Engineer: The target is the sulfur carrier subunit of molybdopterin synthase from Bacillaceae, possibly just one domain of it.

Target sequence: MNKVLFFAHLRDAVGKELIEINASGKTVGELKEELTEKYHLPRMETVMTAINEEFASNDEVIQDGDEIAFIPPVSGG

Starting minibinder, 77 residues: PSESERVEAAARRVIVERGYEVKPDGTPEQHAEGIDHLAEAMLEAGLGADSPGFADAVERQLRTPVARAFFRRKDEQ

Here is the predicted structure of the unmutated complex.
């Protein structure tokens, strides 16, 4: 089970700041793709990802119990 | 300077005053984005550089998962 945290416009698009899903074994890129389709998330290619408070690439494989944060760039107002 | 720029400058000062730093292994782009996220969080909370409790609010933000991807306490080595 994984906690997924959403910030800024992603939080608005999902409607909440946290969801719990099973993403173990998926890459960060695969998770981004699935969530983009499910919630119609814009510009996920620009979104930074942190696993357990450390930046991770799209190729990183998610482990059971990992906490994933999707951090969009600040739009500048 | 804009309100955003004033808040950003004040947040940079609070980071140093409270014993935090940008993560040394972060890129210059990640360092800049981290500062932008802090400043935006203060502006969303309605806090200006001179607001009472600004420094405490910045430190509270520094403890969140998103900020901890960008910053660390200097004594957390």
């Amino acid at each position: 089970m994984n906690k997924v945290l959403f910030f800024a416009h992603l939080r608005d698009a999902v409607g909440k700041e946290l969801i719990e899903i099973n993403a173990s074994g998926k890459t960060v890129g695969e998770l981004k793709e699935e969530l983009t389709e499910k919630y119609h998330l814009p510009r996920m290619e620009t979104v930074m990802t942190a696993i357990n408070e450390e930046f991770a690439s799209n190729d990183e494989v998610i482990q059971d119990g990992d906490e994933i944060a999707f951090i969009p760039p600040v739009s500048g107002g | 300077p804009s309100e955003s720029e004033r808040v950003e400058a004040a947040a940079r000062r609070v980071i140093v005053e409270r014993g935090y730093e940008v993560k040394p292994d972060g890129t210059p782009e990640q360092h800049a984005e981290g500062i932008d996220h802090l400043a935006e969080a203060m502006l969303e909370a309605g806090l200006g550089a001179d607001s009472p409790g600004f420094a405490d609010a910045v430190e509270r933000q520094l403890r969140t998962p998103v900020a901890r991807a960008f910053f660390r306490r200097k004594d957390e080595q």

What is the site like?

Analyst: The target offers hydrophobic strand residues F7, M48 and I71, a loop carrying E53 and F55, and a tail around V74. The structures and every shift in binding come from a model judging predicted interfaces, not from measurement.

Engineer: Call the best design so far the reference. The first candidate changes E to Q at position 40, in binder helix 2, and R to E at position 68, in helix 4. E40 touches target V74, and R68 forms a salt bridge with target E53. Would adopting it improve our hit?

Analyst: No, a large predicted setback, with no reliable bound pose. An acid facing target E53 probably repels it, though the two changes cannot be separated here.

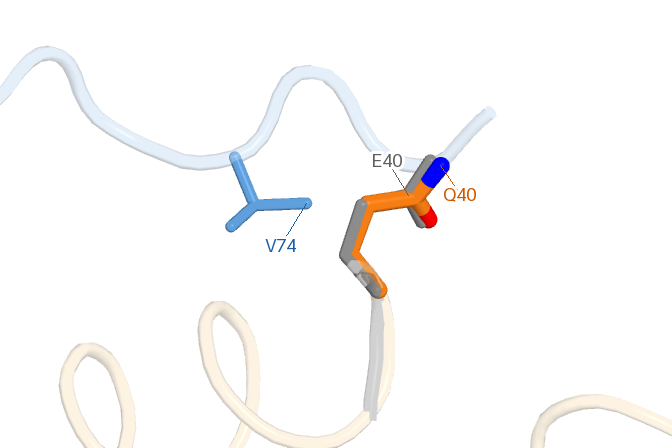
E to Q at position 40, overlaid on the reference pose, with the old side chain gray, the new orange and target V74 blue. Throughout, dashed lines are the polar contacts of just the one model drawn; the text counts only contacts that most of the models share.

Engineer: What do D to A at position 36 and E to Y at position 40 do to affinity? Both old residues rest against target V74.

Analyst: They raise predicted affinity, and this becomes the reference. A36 meets target S75, Y40 covers target A8 and V74, and binder E44 gains a salt bridge to target R11. Shedding two acids may suit this largely nonpolar patch, but neither change earns the credit alone.

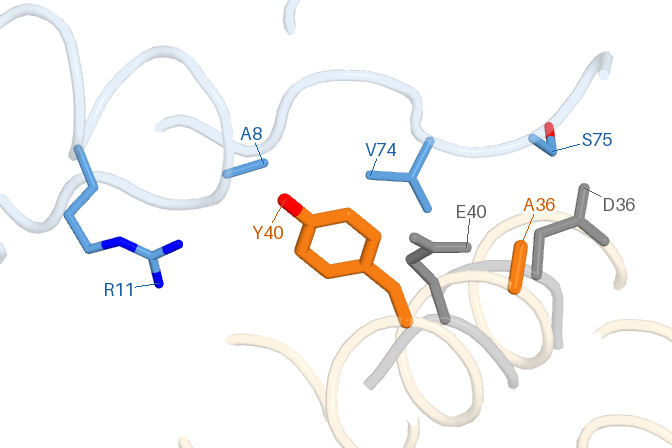
D to A at position 36 and E to Y at position 40, with target A8, R11, V74 and S75.

Engineer: Binder E44 has that bridge, while F70 lies against target M48, F55 and I71. Will the target be bound less tightly after E to S at position 44 and F to N at position 70?

Analyst: Yes, far less tightly in the model, which finds no dependable pose. Taking a ring out of a hydrophobic cluster is a plausible cause, but losing the bridge may also matter.

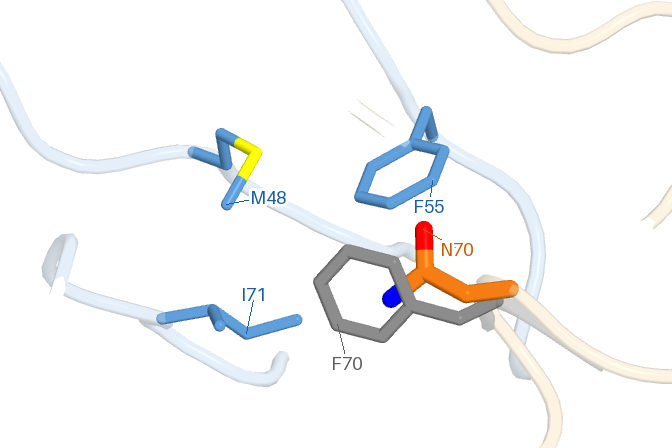
F to N at position 70, overlaid on the reference pose, with target M48, F55 and I71.

Engineer: Binder E33, in helix 2, touches target M48 and P73 and hydrogen-bonds to the backbone of V74 and S75, plus the S75 side chain. Would E to N at position 33 improve on the reference?

Analyst: No, a predicted setback. N33 keeps only target M48, which binder Q30 now also touches. Asparagine is probably too short to make those hydrogen bonds.

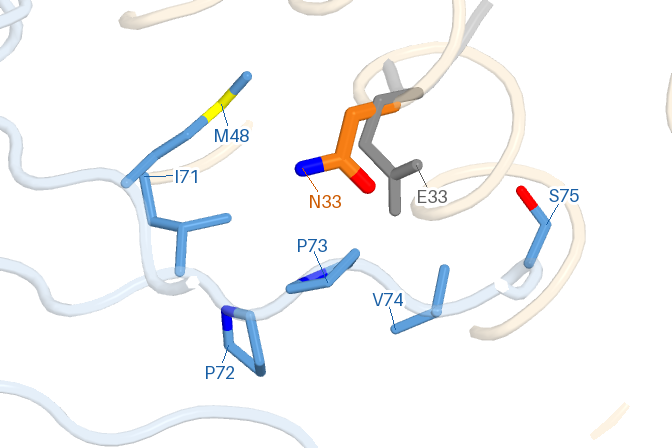
E to N at position 33, with target M48, I71, P72, P73, V74 and S75.

Engineer: Binder A69, in helix 4, touches target F55. What does A to Y at position 69 do to affinity?

Analyst: It lowers predicted affinity. The tyrosine reaches the target's F7, A50, E53, A69 and I71, but binder K23 loses its salt bridge to target E54, and binder H37 and Y40 lose target I71 and A8, respectively. The bulky ring may nudge the binder out of position.

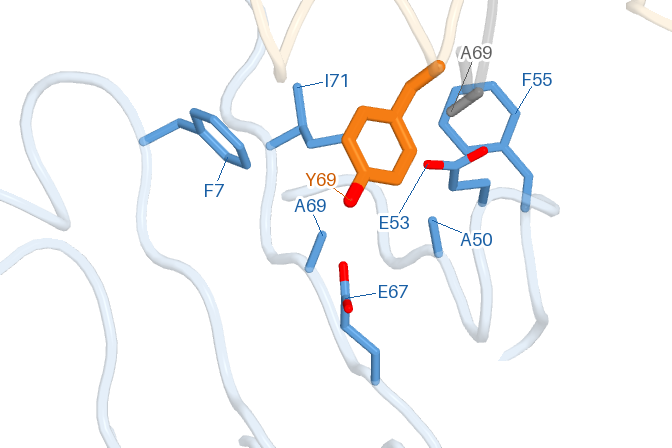
A to Y at position 69, with target F7, A50, E53, F55, E67, A69 and I71.

Engineer: Will the target be held less tightly after R to K at position 68, where arginine pairs with target E53?

Analyst: No, about equally tightly by prediction, so the reference keeps arginine. Lysine touches E53 without the salt bridge, suggesting that a nearby positive charge is enough.

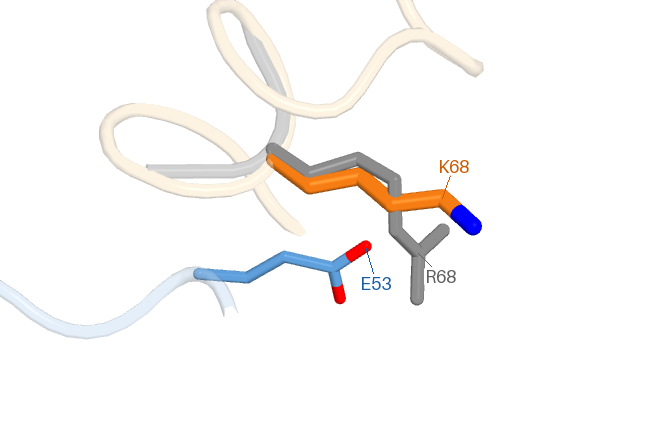
R to K at position 68, with target E53.

Engineer: Would the candidate with D to N at position 25 improve our hit? That binder loop residue has no lasting target contact.

Analyst: No, it is a lateral move in the model and is not kept. Asparagine makes no lasting contact either, which probably explains the indifference.

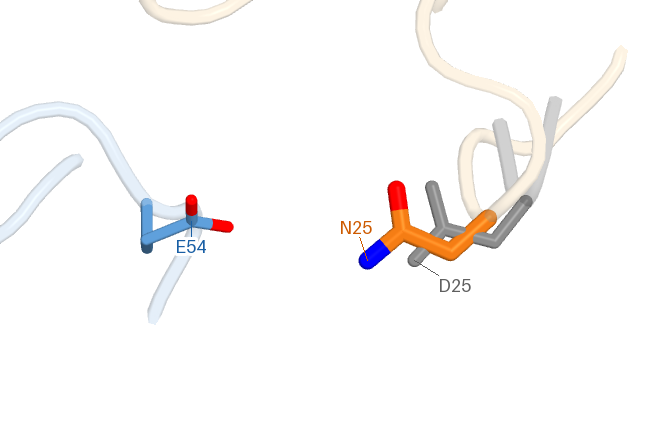
D to N at position 25, with target E54.

Engineer: Binder V66 sits against target F7 and I71. How does V to P at position 66 affect affinity?

Analyst: Computed affinity rises, and the change joins the reference. Proline touches the same residues, so contacts do not explain the gain. Its rigid ring may steady the start of helix 4, where proline is well tolerated.

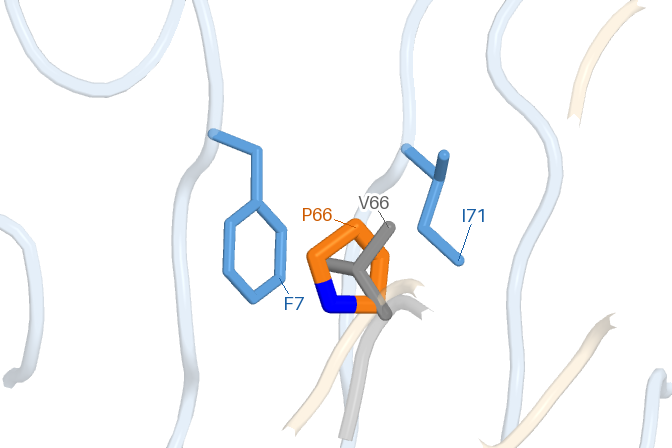
V to P at position 66, with target F7 and I71.

Engineer: Binder G26 lies in a loop, without a persistent target contact. Will binding be looser after G to V at position 26?

Analyst: No, it is predicted to be tighter, and this is the new reference. Valine reaches target F55, probably covering more of that ring, and may also stiffen the loop.

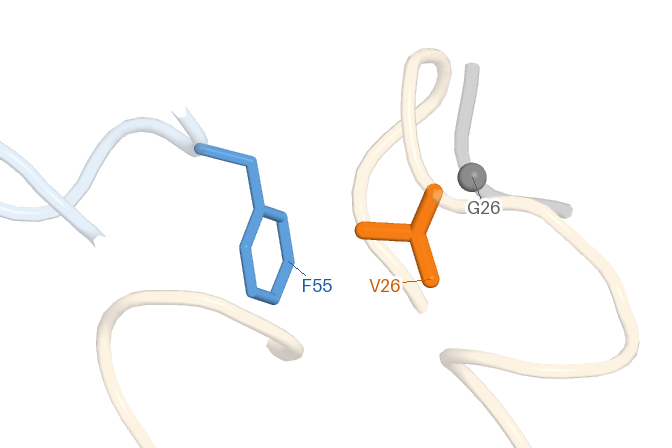
G to V at position 26, with target F55.

Engineer: Binder A36 nestles against target V74 and S75. Would A to W at position 36 give us a better hit?

Analyst: No, a large predicted setback. Tryptophan keeps S75 but loses V74, while binder H37 gains packing against target P72. There seems to be too little room for such a ring beside the tail.

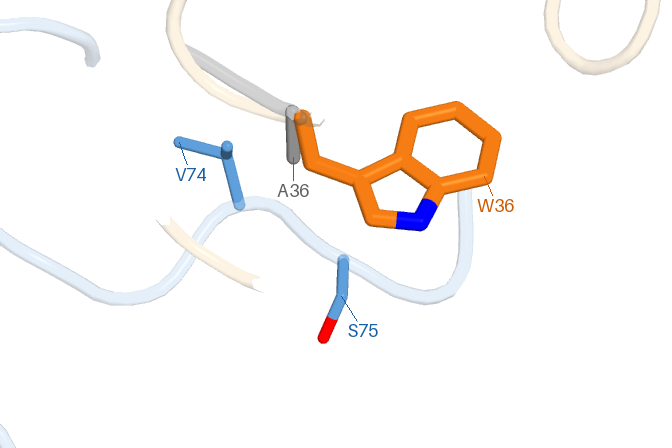
A to W at position 36, with target V74 and S75.

Engineer: What does Y to E at position 40 do to affinity? The tyrosine covers target A8 and V74.

Analyst: Modelled affinity falls. The restored glutamate holds no steady contact. This isolates the tyrosine's contribution, probably because its ring suits those nonpolar side chains better than an acid does.

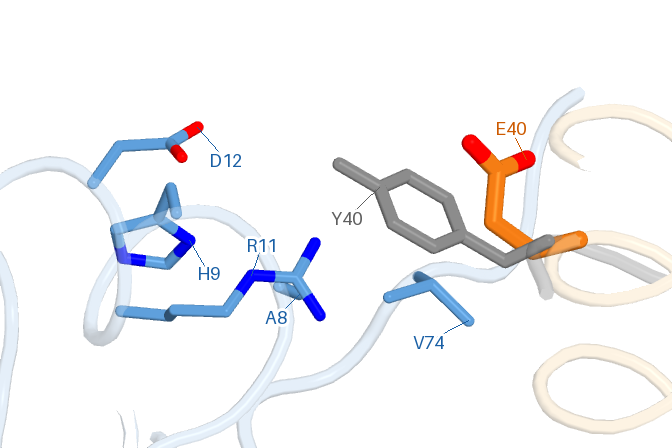
Y to E at position 40, with target A8, H9, R11, D12 and V74.

Engineer: Will the target be bound less tightly after R to W at position 68, replacing the salt-bridge partner of target E53?

Analyst: Yes, far less tightly, the model predicts. Tryptophan touches E53 without a bridge, just as lysine does, so the difference probably lies in its missing charge or rigid bulk.

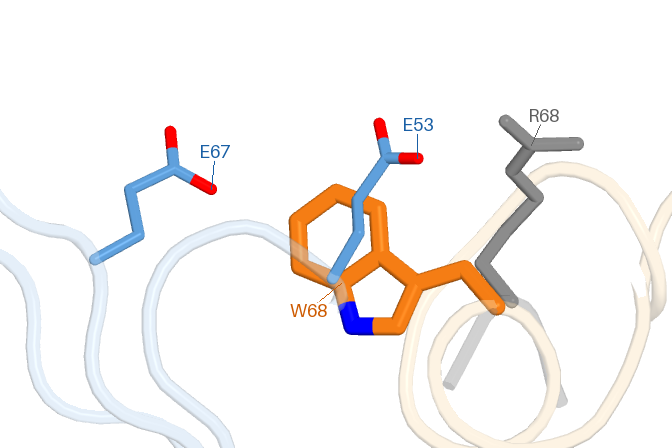
R to W at position 68, with target E53 and E67.

Engineer: Another candidate combines E to V at position 33 with F to H at position 70. E33 hydrogen-bonds to the target's tail, and F70 contacts target M48, F55 and I71. Would switching to it be an improvement?

Analyst: No, a large computed setback, without a trustworthy pose. Valine's side chain cannot hydrogen-bond, and histidine is more polar than phenylalanine. Either or both could be responsible.

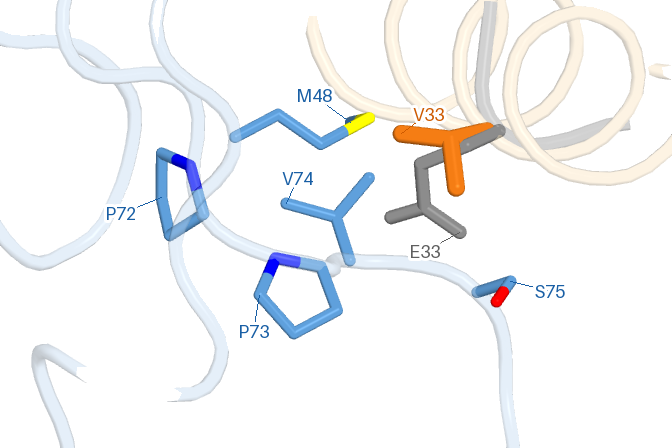
E to V at position 33, overlaid on the reference pose, with target M48, P72, P73, V74 and S75.

Engineer: What happens to affinity with A to L at position 36, where alanine touches target V74 and S75?

Analyst: Predicted affinity drops sharply. Leucine keeps both contacts, but binder Y40, E44 and P66 lose target A8, R11 and I71, respectively. Accommodating it seems to lever other parts of the interface apart.

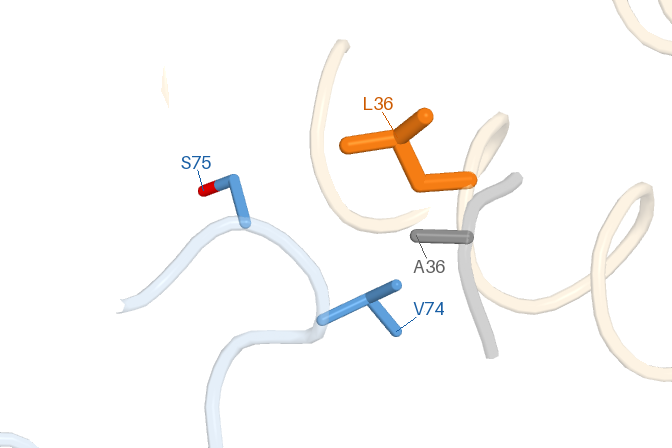
A to L at position 36, with target V74 and S75.

Engineer: Binder R68 both leans on and pairs with target E53. Will the grip loosen after R to L at position 68?

Analyst: Yes, it is expected to loosen greatly, and no convincing pose emerges. Since leucine is much smaller than tryptophan and also fares badly, lost positive charge is the likelier common cause.

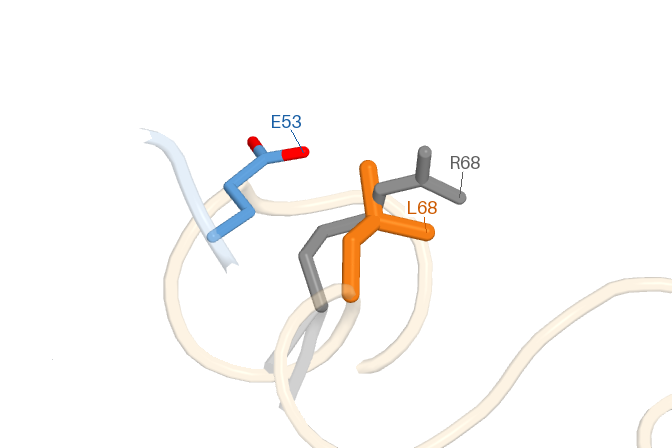
R to L at position 68, overlaid on the reference pose, with target E53.

Engineer: Would A to V at position 69, where alanine touches only target F55, improve on the reference?

Analyst: Yes, a predicted improvement, and it is carried forward. Valine contacts target A50, E53, F55 and I71, although binder V26 loses F55. It appears to fill space that alanine leaves empty, without the wider disruption seen with tyrosine.

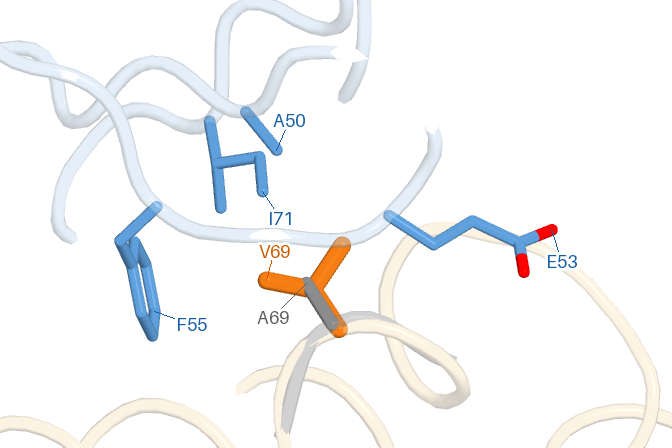
A to V at position 69, with target A50, E53, F55 and I71.

Engineer: What does A to V at position 36 do to affinity? That alanine still rests on target V74 and S75.

Analyst: It lowers computed affinity greatly. Valine keeps only V74. Even this modest branched side chain may crowd the tail, and valine is also less suited to a helix than alanine.

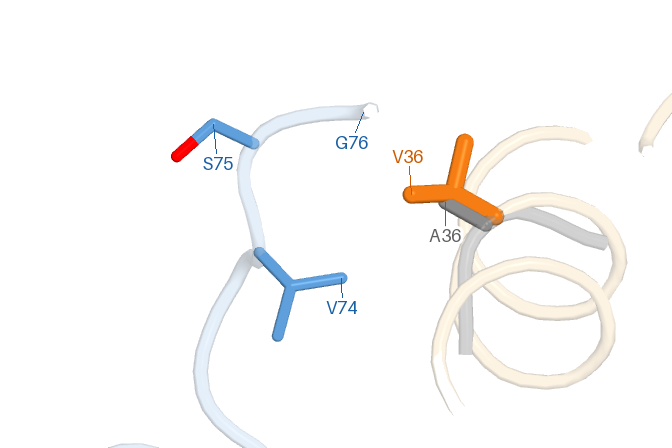
A to V at position 36, with target V74, S75 and G76.

Engineer: Which design is best overall?

Analyst: The one carrying D to A at position 36, E to Y at position 40, V to P at position 66, G to V at position 26 and A to V at position 69. It is predicted to bind far better than the start, with a confidently modelled interface.

Its sequence: PSESERVEAAARRVIVERGYEVKPDVTPEQHAEGIAHLAYAMLEAGLGADSPGFADAVERQLRTPPARVFFRRKDEQ

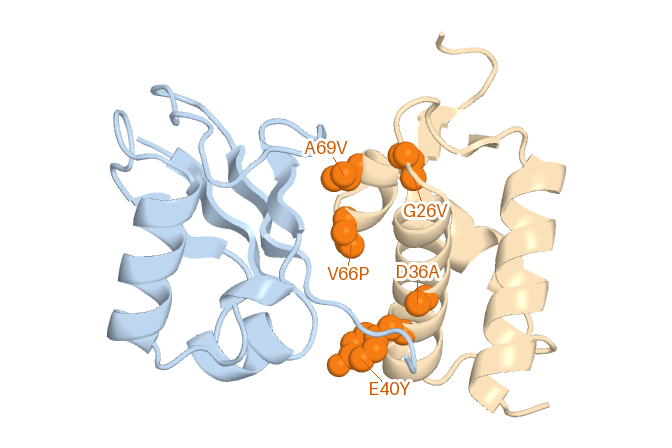
The whole final complex, with the target pale blue, the binder pale orange and side chains that differ from the start as orange spheres.

Engineer: What does this target want from a binder?

Analyst: The predictions favor a snug hydrophobic face on helix 4: proline at 66 against target F7 and I71, a medium-sized valine at 69, and phenylalanine at 70 against target M48, F55 and I71. The case for F70 rests on its contacts and on paired changes only. Beside them, position 68 does best with arginine or lysine facing target E53. Valine at loop position 26 also helps, though its contact does not persist in the best design.

Along helix 2, they favor glutamate at 33 to hydrogen-bond with the target's tail, a small alanine at 36, and tyrosine at 40 over target A8 and V74. Binder H37 bonds to the backbone of target P72 and binder E44 pairs with target R11, though neither is tested alone.

They argue against bulky or branched hydrophobic residues at 36, a large ring at 69, a shorter side chain at 33, an acid at 40, loss of the positive charge at 68 and, less certainly, polar residues at 70.